Q: The target is a BrnT family toxin from Treponema, with this sequence: MERNTEFVYLDTFVWDTDKNELNKKKHGGVSFELASRVFNDPLLYNVYDYSHSDDEYREKYIGKIEGHYIVSVIATDRDNLIRLISARKADKMEVRCYEENAKRIQSY

The starting nanobody, numbered sequentially along its chain, is: DVQLVESGGGLVQAGGSLRLSCAASGFRSRFGVMYWGRQAPGKGREWVSGINFGGSGAAYASSVKGRFTISRDNAKNTLYLQMNNLKPEDTALYYCARGNPYEEPPDFYWGQGTQVTVSS

Modelled complex:
Amino acid sequence: MERNTEFVYLDTFVWDTDKNELNKKKHGGVSFELASRVFNDPLLYNVYDYSHSDDEYREKYIGKIEGHYIVSVIATDRDNLIRLISARKADKMEVRCYEENAKRIQSY
Amino acid sequence: DVQLVESGGGLVQAGGSLRLSCAASGFRSRFGVMYWGRQAPGKGREWVSGINFGGSGAAYASSVKGRFTISRDNAKNTLYLQMNNLKPEDTALYYCARGNPYEEPPDFYWGQGTQVTVSS
Repeated sequence: MERNTEFVYLDTFVWDTDKNELNKKKHGGVSFELASRVFNDPLLYNVYDYSHSDDEYREKYIGKIEGHYIVSVIATDRDNLIRLISARKADKMEVRCYEENAKRIQSY
Repeated sequence: DVQLVESGGGLVQAGGSLRLSCAASGFRSRFGVMYWGRQAPGKGREWVSGINFGGSGAAYASSVKGRFTISRDNAKNTLYLQMNNLKPEDTALYYCARGNPYEEPPDFYWGQGTQVTVSS
């Protein structure tokens, strides 16, 4: 049976409720509600997701939430909304990419 | 294919206001942070402001905070900079910019710029 495809629409975001619950289980309780806040970071780092863009264009977004830690989000453009697909705490390499990008922006 | 086109610059007296626009086209994703920067004659580039896609996350250089307001209209794919209480030191060529997601570390696309001149 296909899952109950219930979507949340919040401001500019949309996500599948079942995927949000799975994401919280897989990724230490990181919710899509929390992860959407990386898009408030004016130093947000974004890169094309070569690994997962076979069927649709996806990007990885790495941003800081409340100044406490850095989150990595996979998302796509769906009908002018940001569809969240997965989210987790950024790994060491992703943190370095974020910090290097922030330095480049601020050295303008 | 990717294009950033600034407009709205001009000559204005100190204390005056201008609104800059930046039309963006050709990007595969609309969700990246967009920026304004500026370059005064004989000086290096200076970051002015940045805004996220949703518009709720905006940041400003200390020299413009409280006087400049960044915004974006995602339906028109257009970035704005409202500049109030302009000062002669705001005189510069103003650029909008956006990161290139296909490069690591990302380089930037930016436009040709629009001139702002503030007279005493």

A: All structures and binding outcomes here are computer predictions, not measurements.

Q: What does A59Q do in the binder's CDR2?

A: It ranks about level with the start, which remains the running best. Alanine and glutamine both rest against target Pro42, and the longer polar side chain finds no new partner.

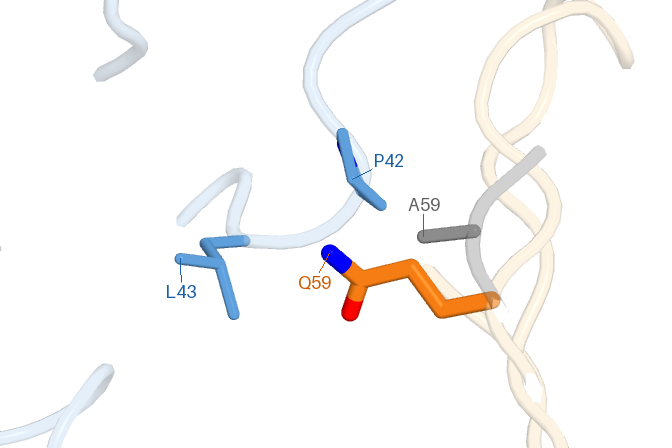
A59Q beside target Pro42 and Leu43, with the old side chain gray, the new one orange and target residues blue. Dashes in these pictures mark polar contacts in a single prediction; the text counts only contacts that most of the models share.

Q: How about S29M in CDR1?

A: That variant ranks lower. Binder Ser29 lies against target Tyr57 and hydrogen-bonds to target Tyr61. Methionine has no hydroxyl, which may matter, but the variant cannot be placed reliably on the target.

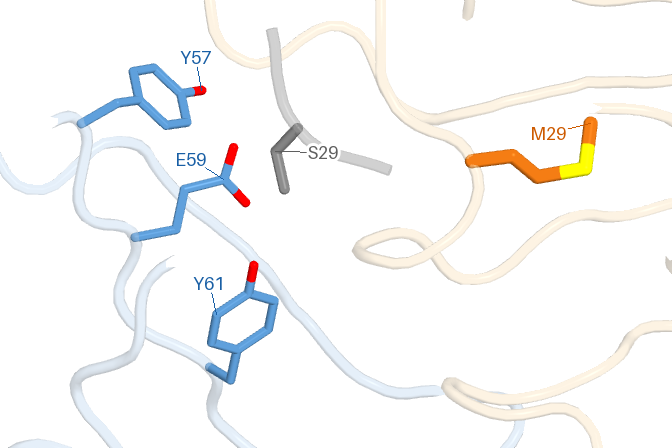
S29M laid onto the earlier design's pose, near target Tyr57, Glu59 and Tyr61.

Q: And P101A in CDR3?

A: It also ranks lower. Binder Pro101 sits against Val47 on a target strand and makes a backbone-to-backbone hydrogen bond with neighboring Tyr48. The ring may hold the loop in shape for that pairing, though the alanine variant's pose is uncertain.

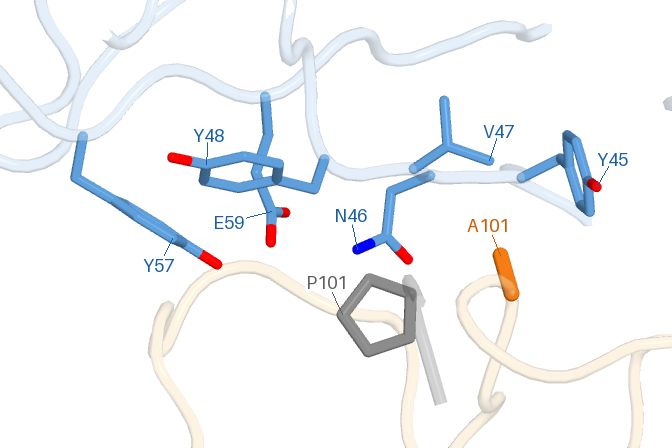
P101A with target Asn46, Val47 and Tyr48.

Q: What about P101T at the same position?

A: Threonine ranks lower too, again without a dependable pose. Neither a small nor a branched side chain replaces proline, which fits a role for its constrained backbone.

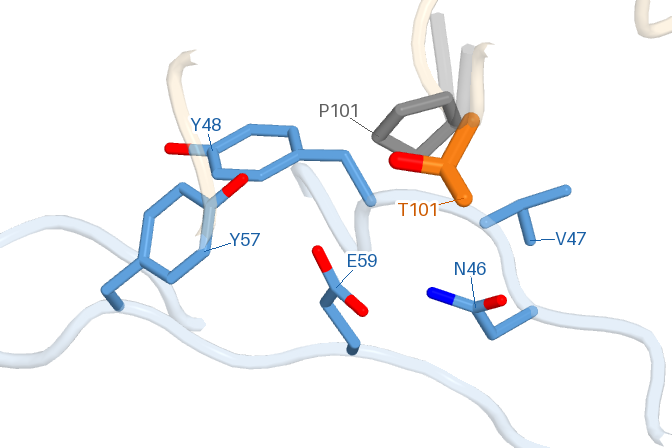
P101T with target Val47, Tyr48 and Glu59.

Q: Further along CDR3, how does P106T fare?

A: It ranks lower than the start. Binder Pro106 touches target Tyr45, and its backbone hydrogen-bonds to target Arg104. Threonine might loosen that arrangement, but there is no trustworthy pose to show it.

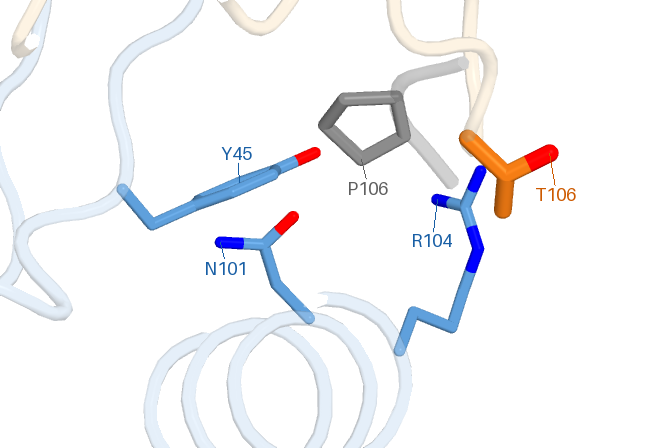
P106T near target Tyr45, Asn101 and Arg104.

Q: What happens with G32H/F53N, across CDR1 and CDR2?

A: The pair ranks lower. Binder Gly32 only grazes target Asn46, while binder Phe53 lies against target Thr12 and Ile82. Crowding at 32 or lost hydrophobic contact at 53 could be responsible; the variant's placement is unclear, and the two effects cannot be separated.

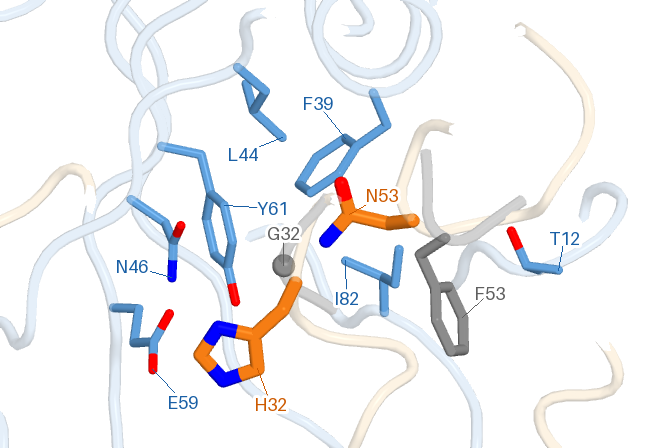
G32H/F53N laid onto the earlier design's pose, with target Thr12, Asn46 and Ile82.

Q: What does E104I do in CDR3?

A: It ranks higher and becomes the running best. Both side chains contact target Val47, but isoleucine offers that nonpolar residue a hydrocarbon surface, probably avoiding the cost of partly burying a charge.

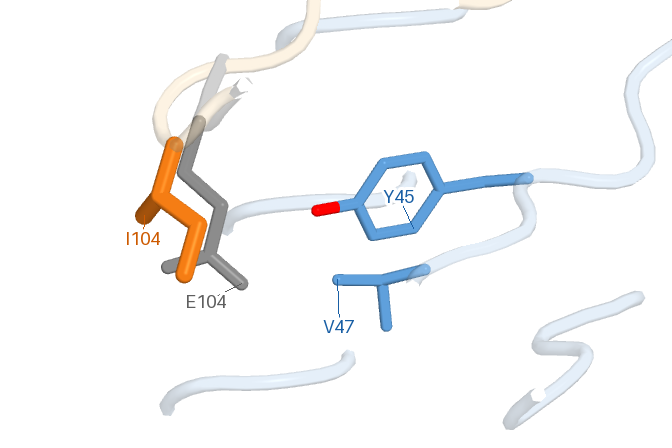
E104I beside target Tyr45 and Val47.

Q: With that carried forward, how does G57H in CDR2 compare?

A: The ranking rises, so His57 is kept. Glycine hardly reaches target Asn40 and Pro42, whereas histidine settles against Asn40, plausibly filling unused space. Elsewhere, binder Ser29 gains a hydrogen bond to target Glu59, and binder Phe31 leaves target Thr76. Binder Asn52 loses its packing against target Phe39 and its bond to the target Asn40 backbone.

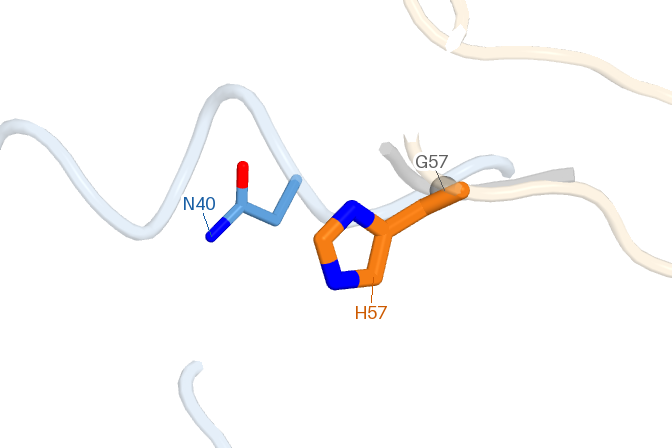
G57H next to target Asn40.

Q: And V33P in CDR1?

A: This ranks higher and joins the running best. Like valine, proline contacts Pro42 and Leu44 in a target loop, so the benefit may come from a stiffer CDR1. Binder Phe31 picks up target Phe39 and binder Phe108 picks up target Arg104, while binder Ala59 slips away from target Pro42.

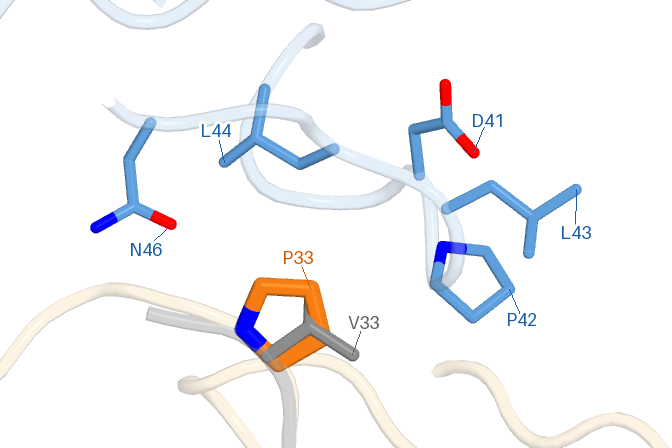
V33P with target Pro42, Leu43 and Leu44.

Q: What comes of F53Y in CDR2?

A: The rank is essentially unchanged, and the running best keeps phenylalanine. Either ring lies against target Ile82, and the added hydroxyl shows no new interaction.

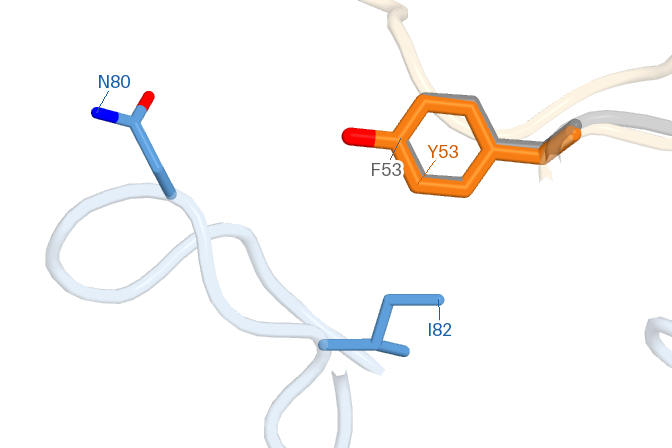
F53Y near target Asn80 and Ile82.

Q: What about the combination F53Y/A59F?

A: Together they rank higher, and both are carried forward. Binder Tyr53 stays on target Ile82. Where alanine merely brushes target Pro42, binder Phe59 spans target Pro42, Leu43 and Ile105. Since F53Y alone is neutral, covering this hydrophobic patch likely explains the gain. Among other shifts, binder Ser29 trades a hydrogen bond with target Asn46 for one with Tyr61, and binder Pro101 gains contact with target Asn46.

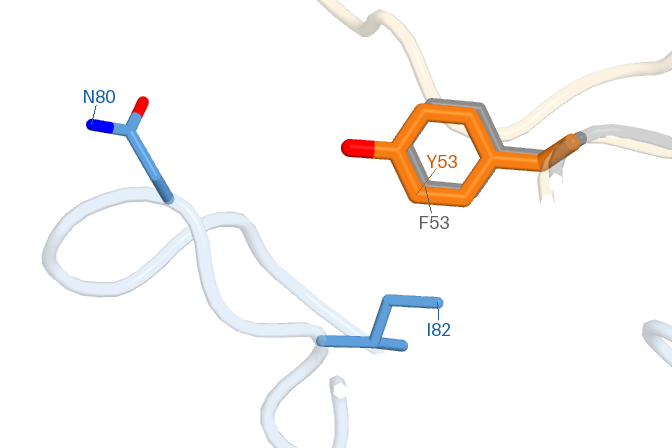
The F53Y mutation of this pair, with target Asn80 and Ile82.

Q: How does R28M/F108Y, in CDR1 and CDR3, rank?

A: About the same, so neither mutation is adopted. Methionine leans on target Tyr57 as arginine does. Binder position 108 exchanges packing against target Ile105 for a hydrogen bond to target Asn101, possibly an even trade.

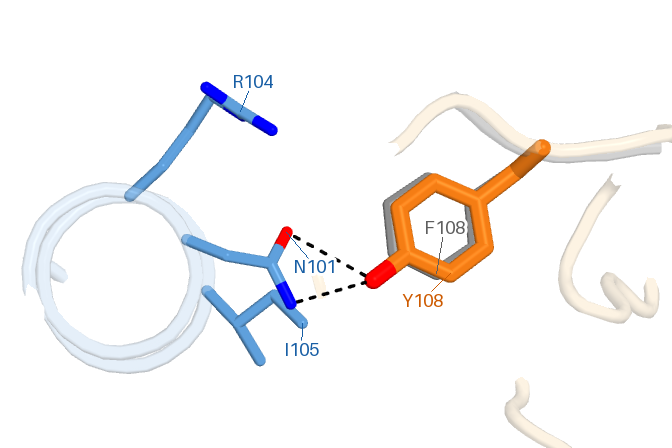
F108Y beside target Asn101, Arg104 and Ile105.

Q: And H57S/F108Y?

A: That too ranks level, leaving the running best as it is. Binder His57 here touches target Asn40 and Pro42; serine keeps the Pro42 contact and hydrogen-bonds to the Asn40 backbone. Binder Tyr108 again swaps target Ile105 for Asn101.

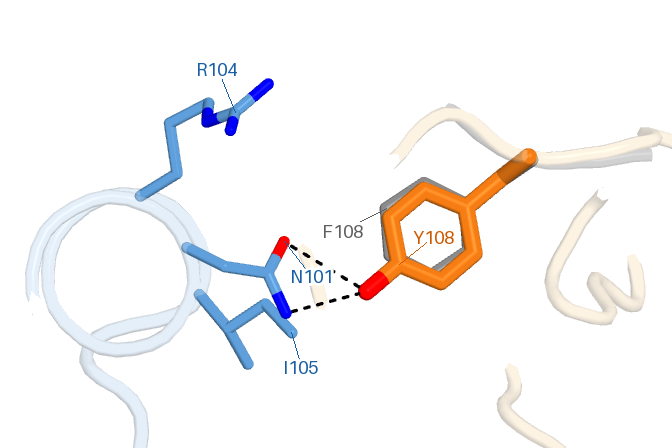
F108Y in this pairing, with target Asn101, Arg104 and Ile105.

Q: What does P101W do in CDR3?

A: It ranks lower. Proline contacts target Asn46, Val47 and Glu59 and pairs with the Tyr48 backbone. Tryptophan instead lies against target Tyr45 and Asn101, both of which binder Pro106 loses. The bulky ring seems to rearrange the loop, and like alanine and threonine it removes proline's constraint.

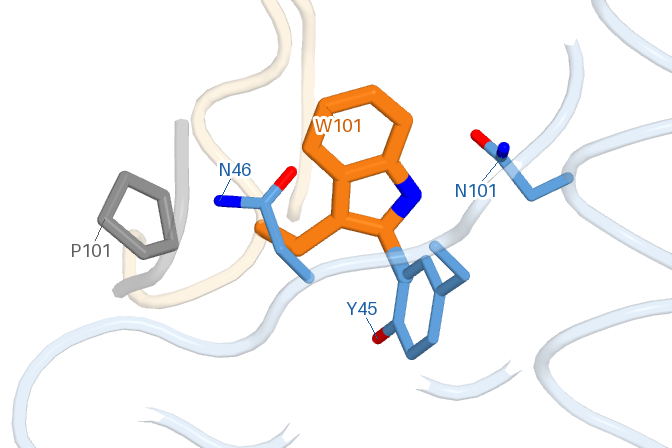
P101W with the old binder laid onto the new pose, near target Tyr45, Asn46 and Asn101.

Q: How about Y53K/S56R in CDR2?

A: This variant ranks far lower. Binder Tyr53's contact with target Ile82 disappears, and lysine only skims target Phe39. Binder Ser56 lightly touches target Asn40, while arginine finds no lasting partner. Hydrogen bonds from binder Ser29 to target Tyr61 and binder Tyr102 to target Tyr57 also go. Putting charge by a hydrophobic patch is a plausible cause, but neither mutation is isolated.

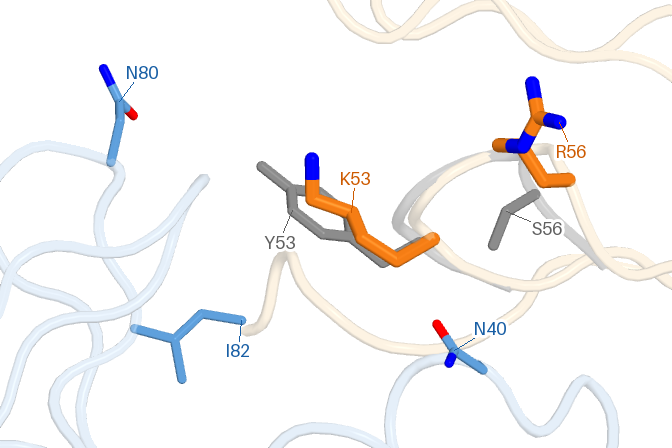
Y53K/S56R with target Asn40, Asn80 and Ile82.

Q: Where does N52Y/N100Q, in CDR2 and CDR3, land?

A: Far lower than the running best. Binder Asn52 hydrogen-bonds to the target Phe39 backbone and rests against Asn40, while binder Asn100 scarcely meets target Asn46. Tyrosine may be too large for that polar contact, but with two mutations and no reliable pose, the cause stays open.

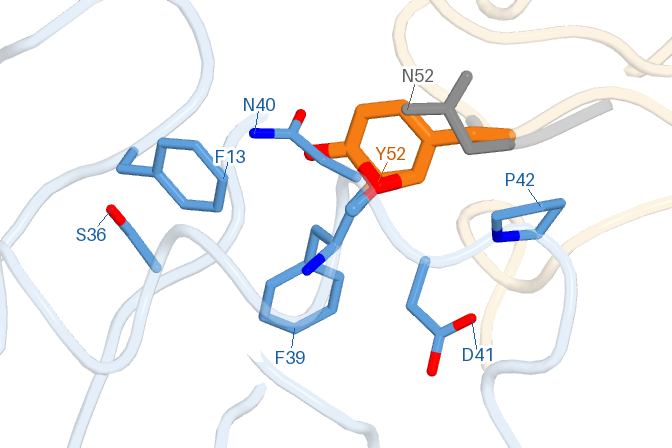
N52Y near target Phe39, Asn40 and Pro42.

Q: What happens with R28K/S29F in CDR1?

A: It ranks lower. Binder position 28 leaves target Tyr57 to form a salt bridge with target Asp77. Binder Ser29's hydrogen bond to target Tyr61 is lost, and phenylalanine makes no consistent contact. Binder Phe31 also loses target Phe39 and Tyr61, suggesting a loop shift that the new salt bridge does not repay.

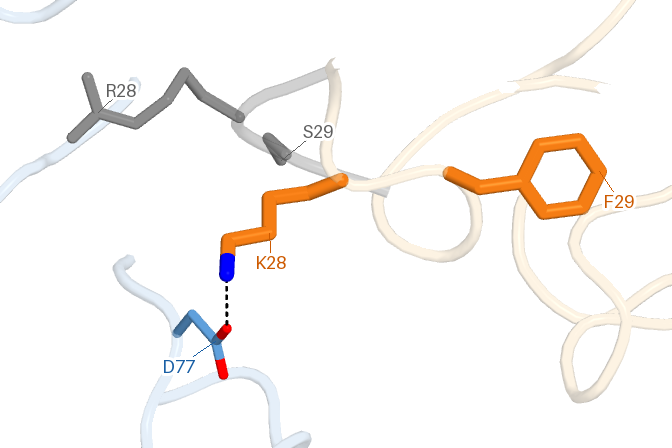
R28K/S29F with the old binder laid onto the new pose, beside target Asp77.

Q: Which design is best overall?

A: The one carrying V33P/F53Y/G57H/A59F/E104I, which ranks far higher than the start and has a confidently predicted interface. Its sequence is: DVQLVESGGGLVQAGGSLRLSCAASGFRSRFGPMYWGRQAPGKGREWVSGINYGGSHAFYASSVKGRFTISRDNAKNTLYLQMNNLKPEDTALYYCARGNPYEIPPDFYWGQGTQVTVSS

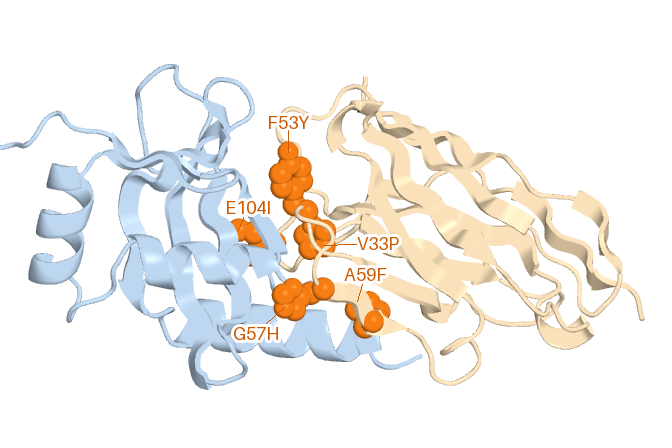
The whole final complex, with the target pale blue, the binder pale orange and side chains that differ from the start as orange spheres.

Q: What does this target want from a binder?

A: The predictions favor nonpolar side chains over its hydrophobic patches: binder Ile104 on target Val47, binder Pro33 on target Pro42 and Leu44, and binder Phe59 across target Pro42, Leu43 and Ile105. Either phenylalanine or tyrosine at binder position 53 suits target Ile82. At binder position 57, histidine reaching target Asn40 is preferred to glycine, and serine appears tolerable, at least alongside F108Y.

They also favor keeping the CDR3 prolines at 101 and 106, and the small polar residues Ser29 and Asn52, which bond to target Tyr61 and the target Phe39 backbone. The best design retains binder Arg30's salt bridge to target Asp77 and binder Phe31's aromatic packing, though no variant tests them.

The things to avoid are replacing those prolines and putting a large hydrophobic residue at binder position 29. Bulk at 52 and a polar, nonaromatic residue at 53 also look unfavorable, although that evidence comes only from paired mutations.